# Minibinder design against a Panagrolaimus 3-hydroxyacyl-CoA dehydrogenase

Target, 3-hydroxyacyl-CoA dehydrogenase from Panagrolaimus (possibly a single domain): MKLVEVIKGQETSDEVYETLLEFCRKVGKSPVRCRDTHGFIVNRLLIPYLLESIRMFERGDASKEDIDTAMKLGTGHPMGPFELCDFIGLDTLKFVVDGWHQRFPEDARFEPSKSMDNLVKDGKMGRKSGEGYHSYFA

Starting minibinder, 68 residues: SMLVKGPPRQLAATVPPEELKQAFRELLAEREKMSPDAVRLLRAMRDAMFNPDGTQKPLDEIKDVKVN

Computed backbone of the complex, before any changes:
């Protein structure tokens, strides 16, 4: 992957930060600047999107397969949200969600998902376990 | 990946070690044109990624770099 998220800490000067960006570019990376916030850019935007996709399914608004198809075709995403959850691993996602929910308990965006929690409890972690929201090796 | 932390580990996981070493050599060769803090950053990054004998550290041992 060409992406490197480069976080500037409070004690890091602009000059030092620019040197870090220069190094990243010199070794063929595309650095993006972000603040030191939970999830940086990609996870900060992606985790809530995955959770909202799961909530849509949990409410019965659409099937997992149809949500995946709609997002792939409607946005050009290489994976739909349930395929991506299974690719990442539901145990990994649960760890992040639980941590953000604990840090920000009043933020509804980080509310844990019952369906994801149940899958993890049942050992259904995604691709690595052969089953998650979808089945892969059966 | 989506759960990746700061640049030392990201770079070590995705850039060949010899390219990293060459980049450090080239930038540090111009250290007299750089501030002391910028030189300290580059040296701290190198030392976070590589052992004194020049071998790369295991990825799980590569930590974020703090520069005051």
């Amino acid at each position: 992957m060409k992406l490197v998220e480069v976080i500037k800490g409070q004690e890091t000067s602009d000059e030092v930060y620019e040197t870090l960006l220069e190094f990243c570019r010199k070794v063929g990376k595309s650095p993006v600047r972000c603040r030191d916030t939970h999830g940086f850019i990609v996870n900060r935007l992606l985790i809530p999107y995955l959770l909202e996709s799961i909530r849509m399914f949990e409410r019965g608004d659409a099937s997992k397969e149809d949500i995946d198809t709609a997002m792939k075709l409607g946005t050009g995403h290489p994976m739909g949200p349930f395929e991506l959850c299974d690719f990442i691993g539901l145990d990994t996602l649960k760890f992040v969600v639980d941590g953000w929910h604990q840090r920000f308990p009043e933020d509804a965006r980080f509310e844990p998902s019952k369906s994801m929690d149940n899958l993890v409890k049942d050992g259904k972690m995604g691709r690595k376990s052969g089953e998650g929201y979808h089945s892969y090796f059966a | 990946s989506m759960l990746v932390k700061g640049p030392p580990r990201q770079l070590a996981a995705t850039v060949p070690p010899e390219e990293l070493k060459q980049a450090f050599r080239e930038l540090l060769a111009e250290r007299e044109k750089m501030s002391p803090d910028a030189v300290r950053l580059l040296r701290a990054m190198r030392d976070a990624m590589f052992n004194p004998d020049g071998t790369q550290k295991p990825l799980d041992e590569i930590k974020d770099v703090k520069v005051n």

The site comprised a target helix, spanning roughly E15 to V27, and the neighbouring strand containing V4, E5 and V6. Three binder helices lay against it. The first touched the strand and the far end of the target helix, the second lay over target E22, F23 and K26, and the third covered target V16, T19, L20 and F23.

All structures and binding outcomes here are computed predictions, with no measurements behind them. Each step mutated the reference, meaning the best design so far, and was compared with it. Mutations always refer to the binder.

Step 1. F24->K replaced a phenylalanine in the second helix that packed against target F23. The variant was predicted to bind far worse and was discarded. No reliable bound structure emerged, but a flexible, charged lysine is probably a poor substitute for a ring at this nonpolar contact.

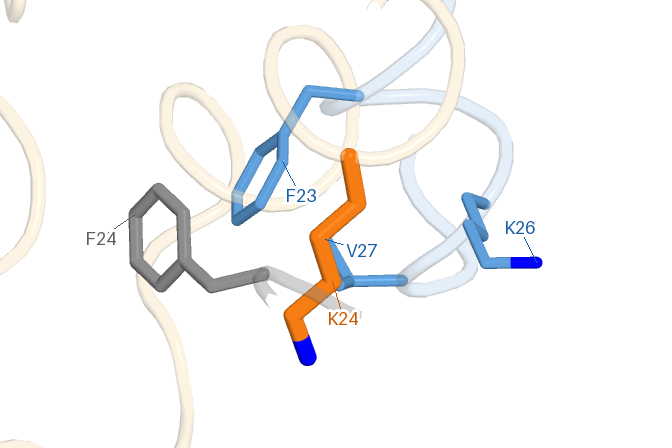
F24->K overlaid on the reference pose near target F23, K26 and V27, with the old side chain gray, the new one orange and target residues blue. In every panel, a dashed line is a polar contact in that particular model; the text goes by what most predictions agree on, which may be fewer bonds.

Step 2. L11->R altered a first-helix leucine that rested on target F23 and C24. Predicted binding was much weaker, and the starting design remained the reference. The variant could not be placed with confidence. Arginine would bring a long, charged group to a hydrophobic patch, a likely source of the loss.

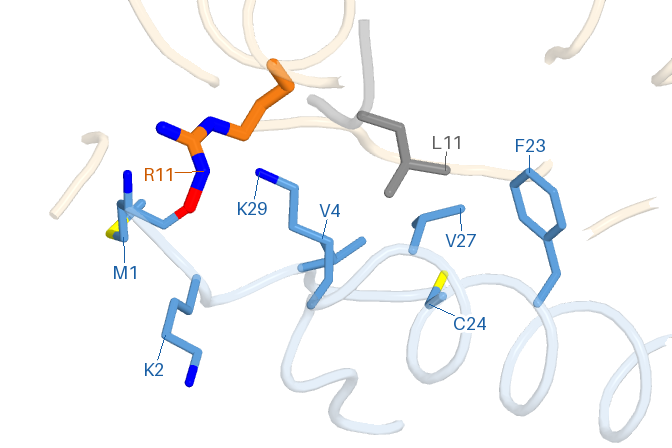
L11->R with target F23, C24, V27 and K29.

Step 3. S1->D, A23->Y and D37->I were made together. Binder S1 had no stable contact, A23 lay against target F23 and K26, and D37 grazed target V16. The variant ranked worse and was dropped. Its pose was uncertain. Tyrosine may have been too large for the space alanine occupied, although the three effects could not be separated.

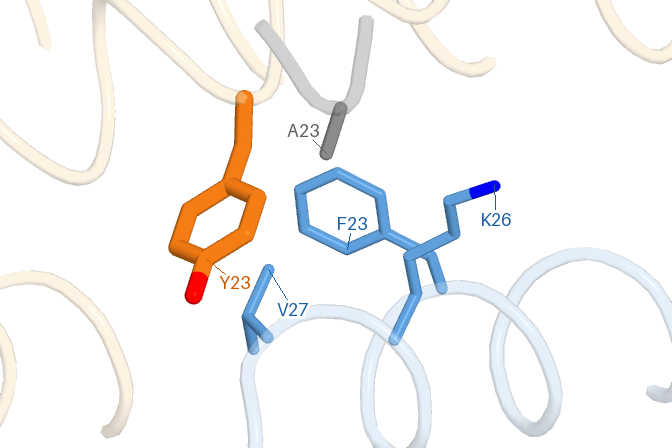
A23->Y with target F23, K26 and V27.

Step 4. This step combined Q10->W, A23->E and E26->Y. Binder Q10 packed on target V4 and hydrogen-bonded to the backbone of E5, A23 touched target F23 and K26, and E26 formed a salt bridge with K26. The combination scored far below the reference and gave no dependable pose. Removing polar contacts while adding bulk and placing a charge beside target F23 could all have contributed.

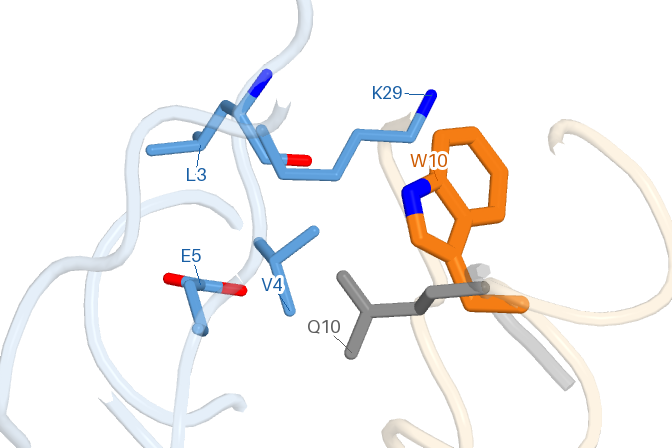
Q10->W with target L3, V4, E5 and K29.

Step 5. F24->T, S35->G and L41->W changed, respectively, a contact with target F23, a loop hydrogen bond to target E15, and third-helix packing on target V16, T19 and L20. The modelled interface deteriorated sharply, leaving the reference unchanged. With no credible complex to inspect, the cause was open: threonine offers less nonpolar surface, glycine lacks the hydroxyl, and tryptophan might crowd the target helix.

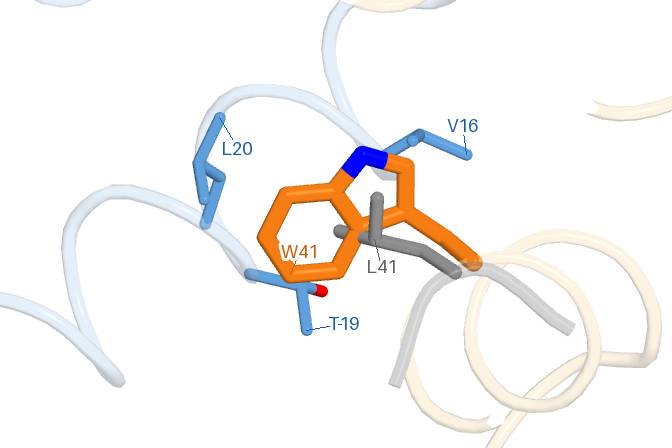
L41->W overlaid on the reference pose beside target V16, T19 and L20.

Step 6. E26->Q removed the charge from the second-helix residue that packed on target K26 and formed a salt bridge with it. Predicted binding was about the same, and the mutation was not retained. Glutamine kept the packing without the salt bridge, suggesting that the charge pair contributed little.

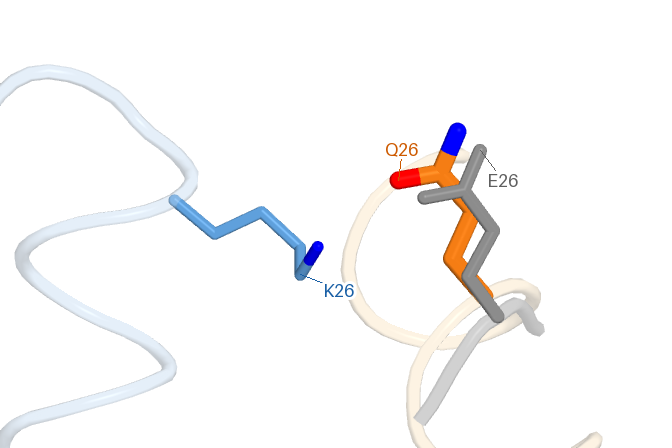
E26->Q beside target K26.

Step 7. F24->W put a larger aromatic ring at the position contacting target F23. This variant ranked far worse and was set aside. It had no well-defined binding mode. Together with step 1, this suggested that position 24 needed the size and shape of phenylalanine, and that aromatic character alone was insufficient.

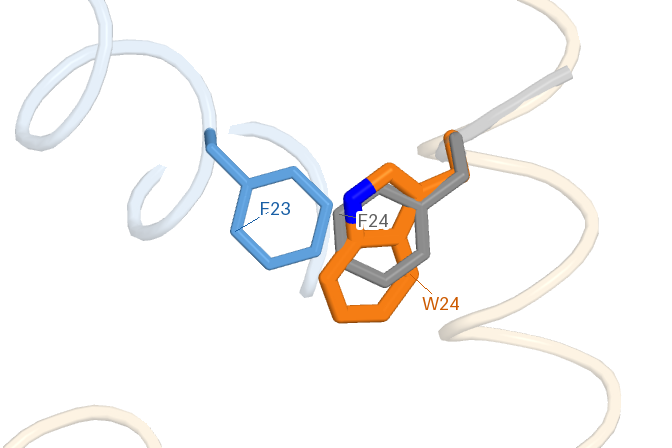
F24->W beside target F23.

Step 8. L11->D, L27->I and L41->H replaced a leucine in each helix. L11 touched target F23 and C24, L27 touched target E22, F23 and K26, and L41 touched target V16, T19 and L20. Predicted binding was far weaker, so none was kept. No trustworthy pose was obtained. Polar groups at positions 11 and 41 seemed likelier causes than the conservative isoleucine, but none was tested alone.

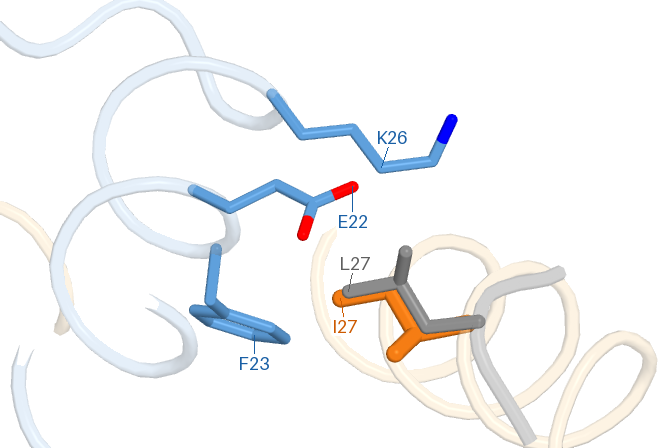
L27->I overlaid on the reference pose near target E22, F23 and K26.

Step 9. K5->R exchanged one basic residue for another at a first-helix position without persistent target contact. The variant scored level with the reference, which was retained. Arginine only brushed target I7, apparently too little to matter.

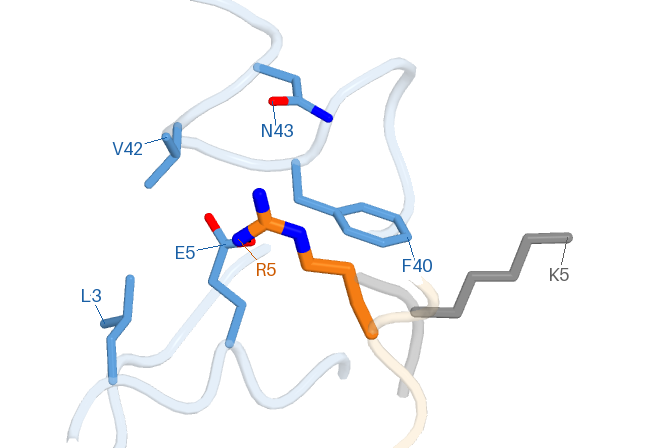
K5->R with target L3, E5 and F40.

Step 10. P7->I replaced a first-helix proline that packed on target V4, V6 and L20. The variant was predicted to bind better and became the reference. Isoleucine made only light contact with target V4, E5, V6, L20 and C24. Binder Q10 gave up its contacts with V4 and E5 for a hydrogen bond to the backbone of target L3, and binder L11 gained packing on target K29. The direct contacts did not explain the gain, though replacing a rigid proline may have let the helix settle more favorably.

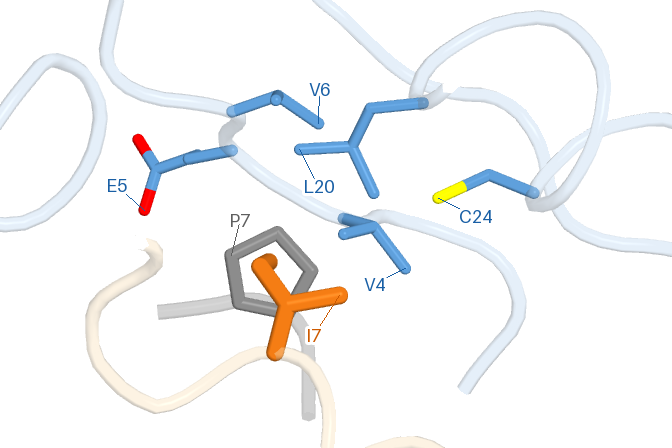
P7->I with target V4, E5, V6, L20 and C24.

Step 11. L27->V shortened the second-helix side chain lying across target E22, F23 and K26. The ranking was essentially unchanged, and leucine stayed. Valine packed only on K26, and binder L41 lost its packing on target T19. New packing of binder K5 on target D36 and binder Q10 on target V4 may have compensated.

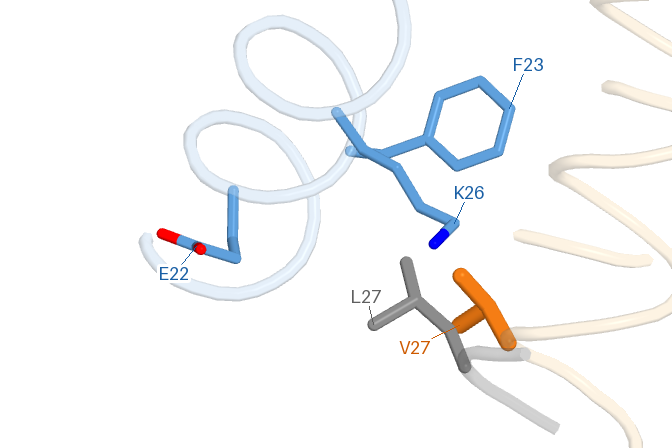
L27->V with target E22, F23 and K26.

Step 12. K5->R, I7->V and L27->N were combined. In the reference, binder K5 formed a salt bridge with target D36, I7 lightly touched the strand and target L20 and C24, and L27 covered target E22, F23 and K26. The variant scored below the reference and was rejected. Arginine kept the salt bridge and packed on target I7, valine packed only on V4, and asparagine scarcely reached F23 and K26. Binder A23 and E26 also lost their contacts with K26. Since K5->R had earlier been neutral, reduced nonpolar packing at position 7 or 27 was the more plausible cause.

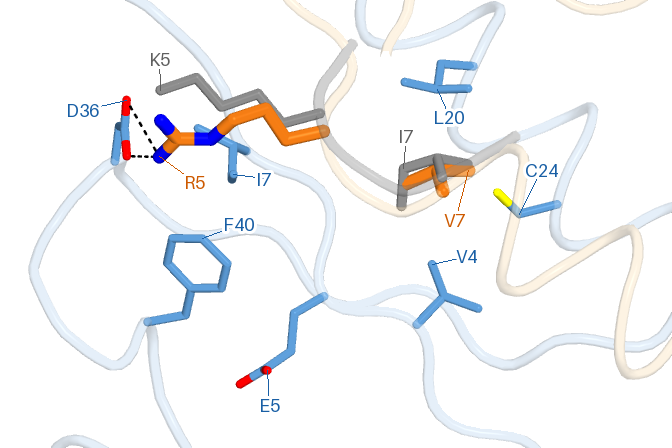
I7->V and K5->R with target V4, E5, I7, L20 and D36.

Step 13. L3->N, P8->M and E26->D were introduced together. Neither binder L3, in the N-terminal loop, nor P8, in the first helix, had a lasting contact, while E26 paired with target K26. The modelled interface improved, and all three mutations were carried forward. N3 hydrogen-bonded to the backbone of target E5 and I7 and packed on I7. M8 made no stable contact, and D26 packed on K26 without a salt bridge. Binder M2, I7 and L11 gained packing on target Y17, L20 and V27, respectively. Anchoring of the loop to the strand was a plausible explanation, although this step did not isolate it.

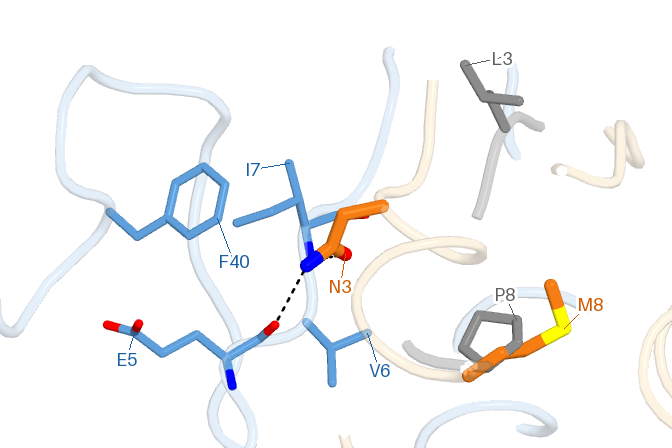
L3->N and P8->M near target E5, V6 and I7, with the previous binder overlaid on the new pose.

Step 14. N3->I alone replaced the amide that bonded to the backbone of target E5 and I7. The variant was predicted to bind worse, and asparagine was kept. Isoleucine, like the original leucine, made no steady contact. Binder M2, L11 and A38 also lost packing on target Y17, V27 and E15, respectively. This supported a role for the asparagine hydrogen bonds, which an aliphatic side chain cannot form.

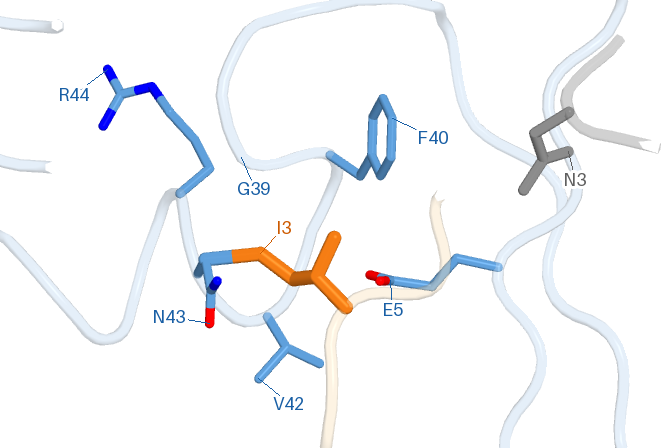
N3->I near target E5, F40 and N43, with the previous binder overlaid on the new pose.

Step 15. I7->E, D37->E and A38->L were made together. Binder I7 packed on target V4, V6 and L20, while in the third helix D37 grazed target V16 and A38 sat on target E15 and T19. The variant ranked far worse and was discarded. Neither glutamate held a contact, although L38 added packing on V16 and binder L27 reached T19. Binder M2 lost target T12 and Y17, and N3 lost its bond to E5. A charge at the hydrophobic position 7 may have loosened the N-terminal region, but the other mutations could have contributed.

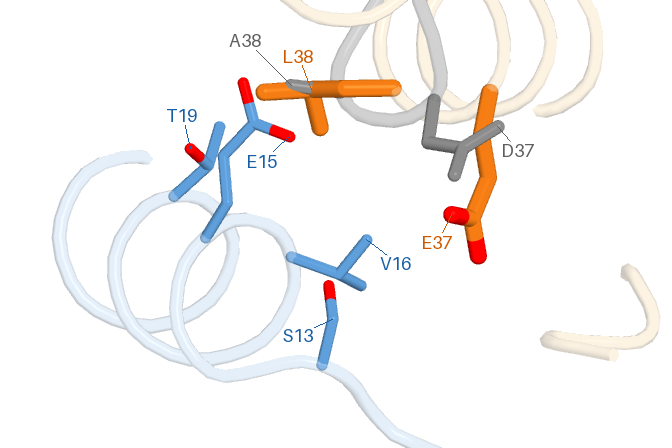
A38->L and D37->E with target S13, E15, V16 and T19.

Step 16. This step combined S1->I, I7->L and L20->A. Binder S1 lightly touched target I7 and G9, binder I7 packed on target V4, V6 and L20, and binder L20 rested on target F23. Predicted binding was weaker, and the reference stood. I1 packed on target L46 and L7 preserved the isoleucine's contacts, but A20 only skimmed F23 and V27. M2 again lost target T12 and Y17, and N3 its bond to E5. Either a displaced N-terminus or thinner coverage of F23 could account for the decline.

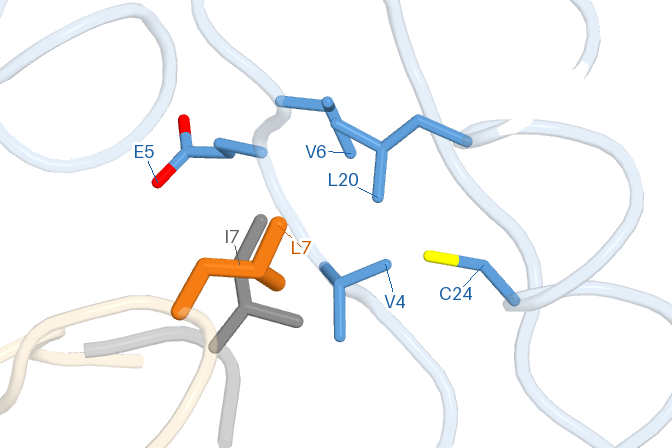
I7->L with target V4, E5, V6, L20 and C24.

The best design came from step 13 and carried L3->N, P7->I, P8->M and E26->D. It ranked far better than the start, and its interface was predicted with confidence.

Final minibinder: SMNVKGIMRQLAATVPPEELKQAFRDLLAEREKMSPDAVRLLRAMRDAMFNPDGTQKPLDEIKDVKVN

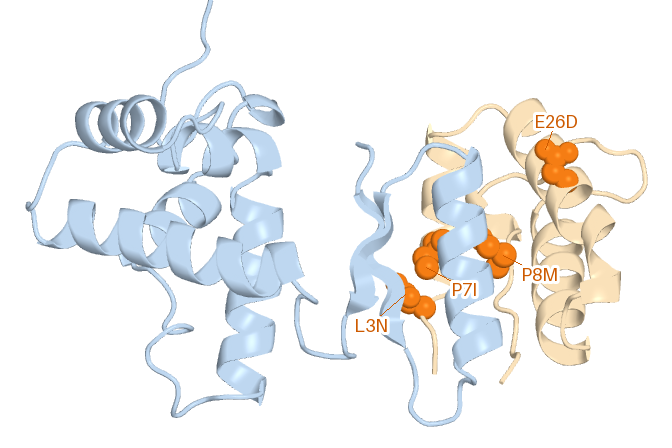
The final complex, with the target pale blue, the binder pale orange and side chains that differ from the start as orange spheres.

Overall, the predictions favored close nonpolar packing around target F23, supplied by binder L11, L20, A23, F24, L27, L42 and M45, with L41 covering target V16, T19 and L20. Phenylalanine was preferred at position 24, whereas position 27 tolerated valine. Along the target strand, they favored isoleucine over proline at binder position 7 and a hydrogen-bonding asparagine at position 3, with binder M2 packed near target Y17. Binder Q10, T14 and S35 added hydrogen bonds to target L3, K29 and E15, while a salt bridge to target K26 appeared dispensable. The clearest changes to avoid were a positive charge at position 11 or 24, tryptophan at 24 and an aliphatic residue at 3. Charge at 7, bulky or polar replacements at 23 and 41, and truncation at 20 also looked unfavorable, but were tested only alongside other mutations.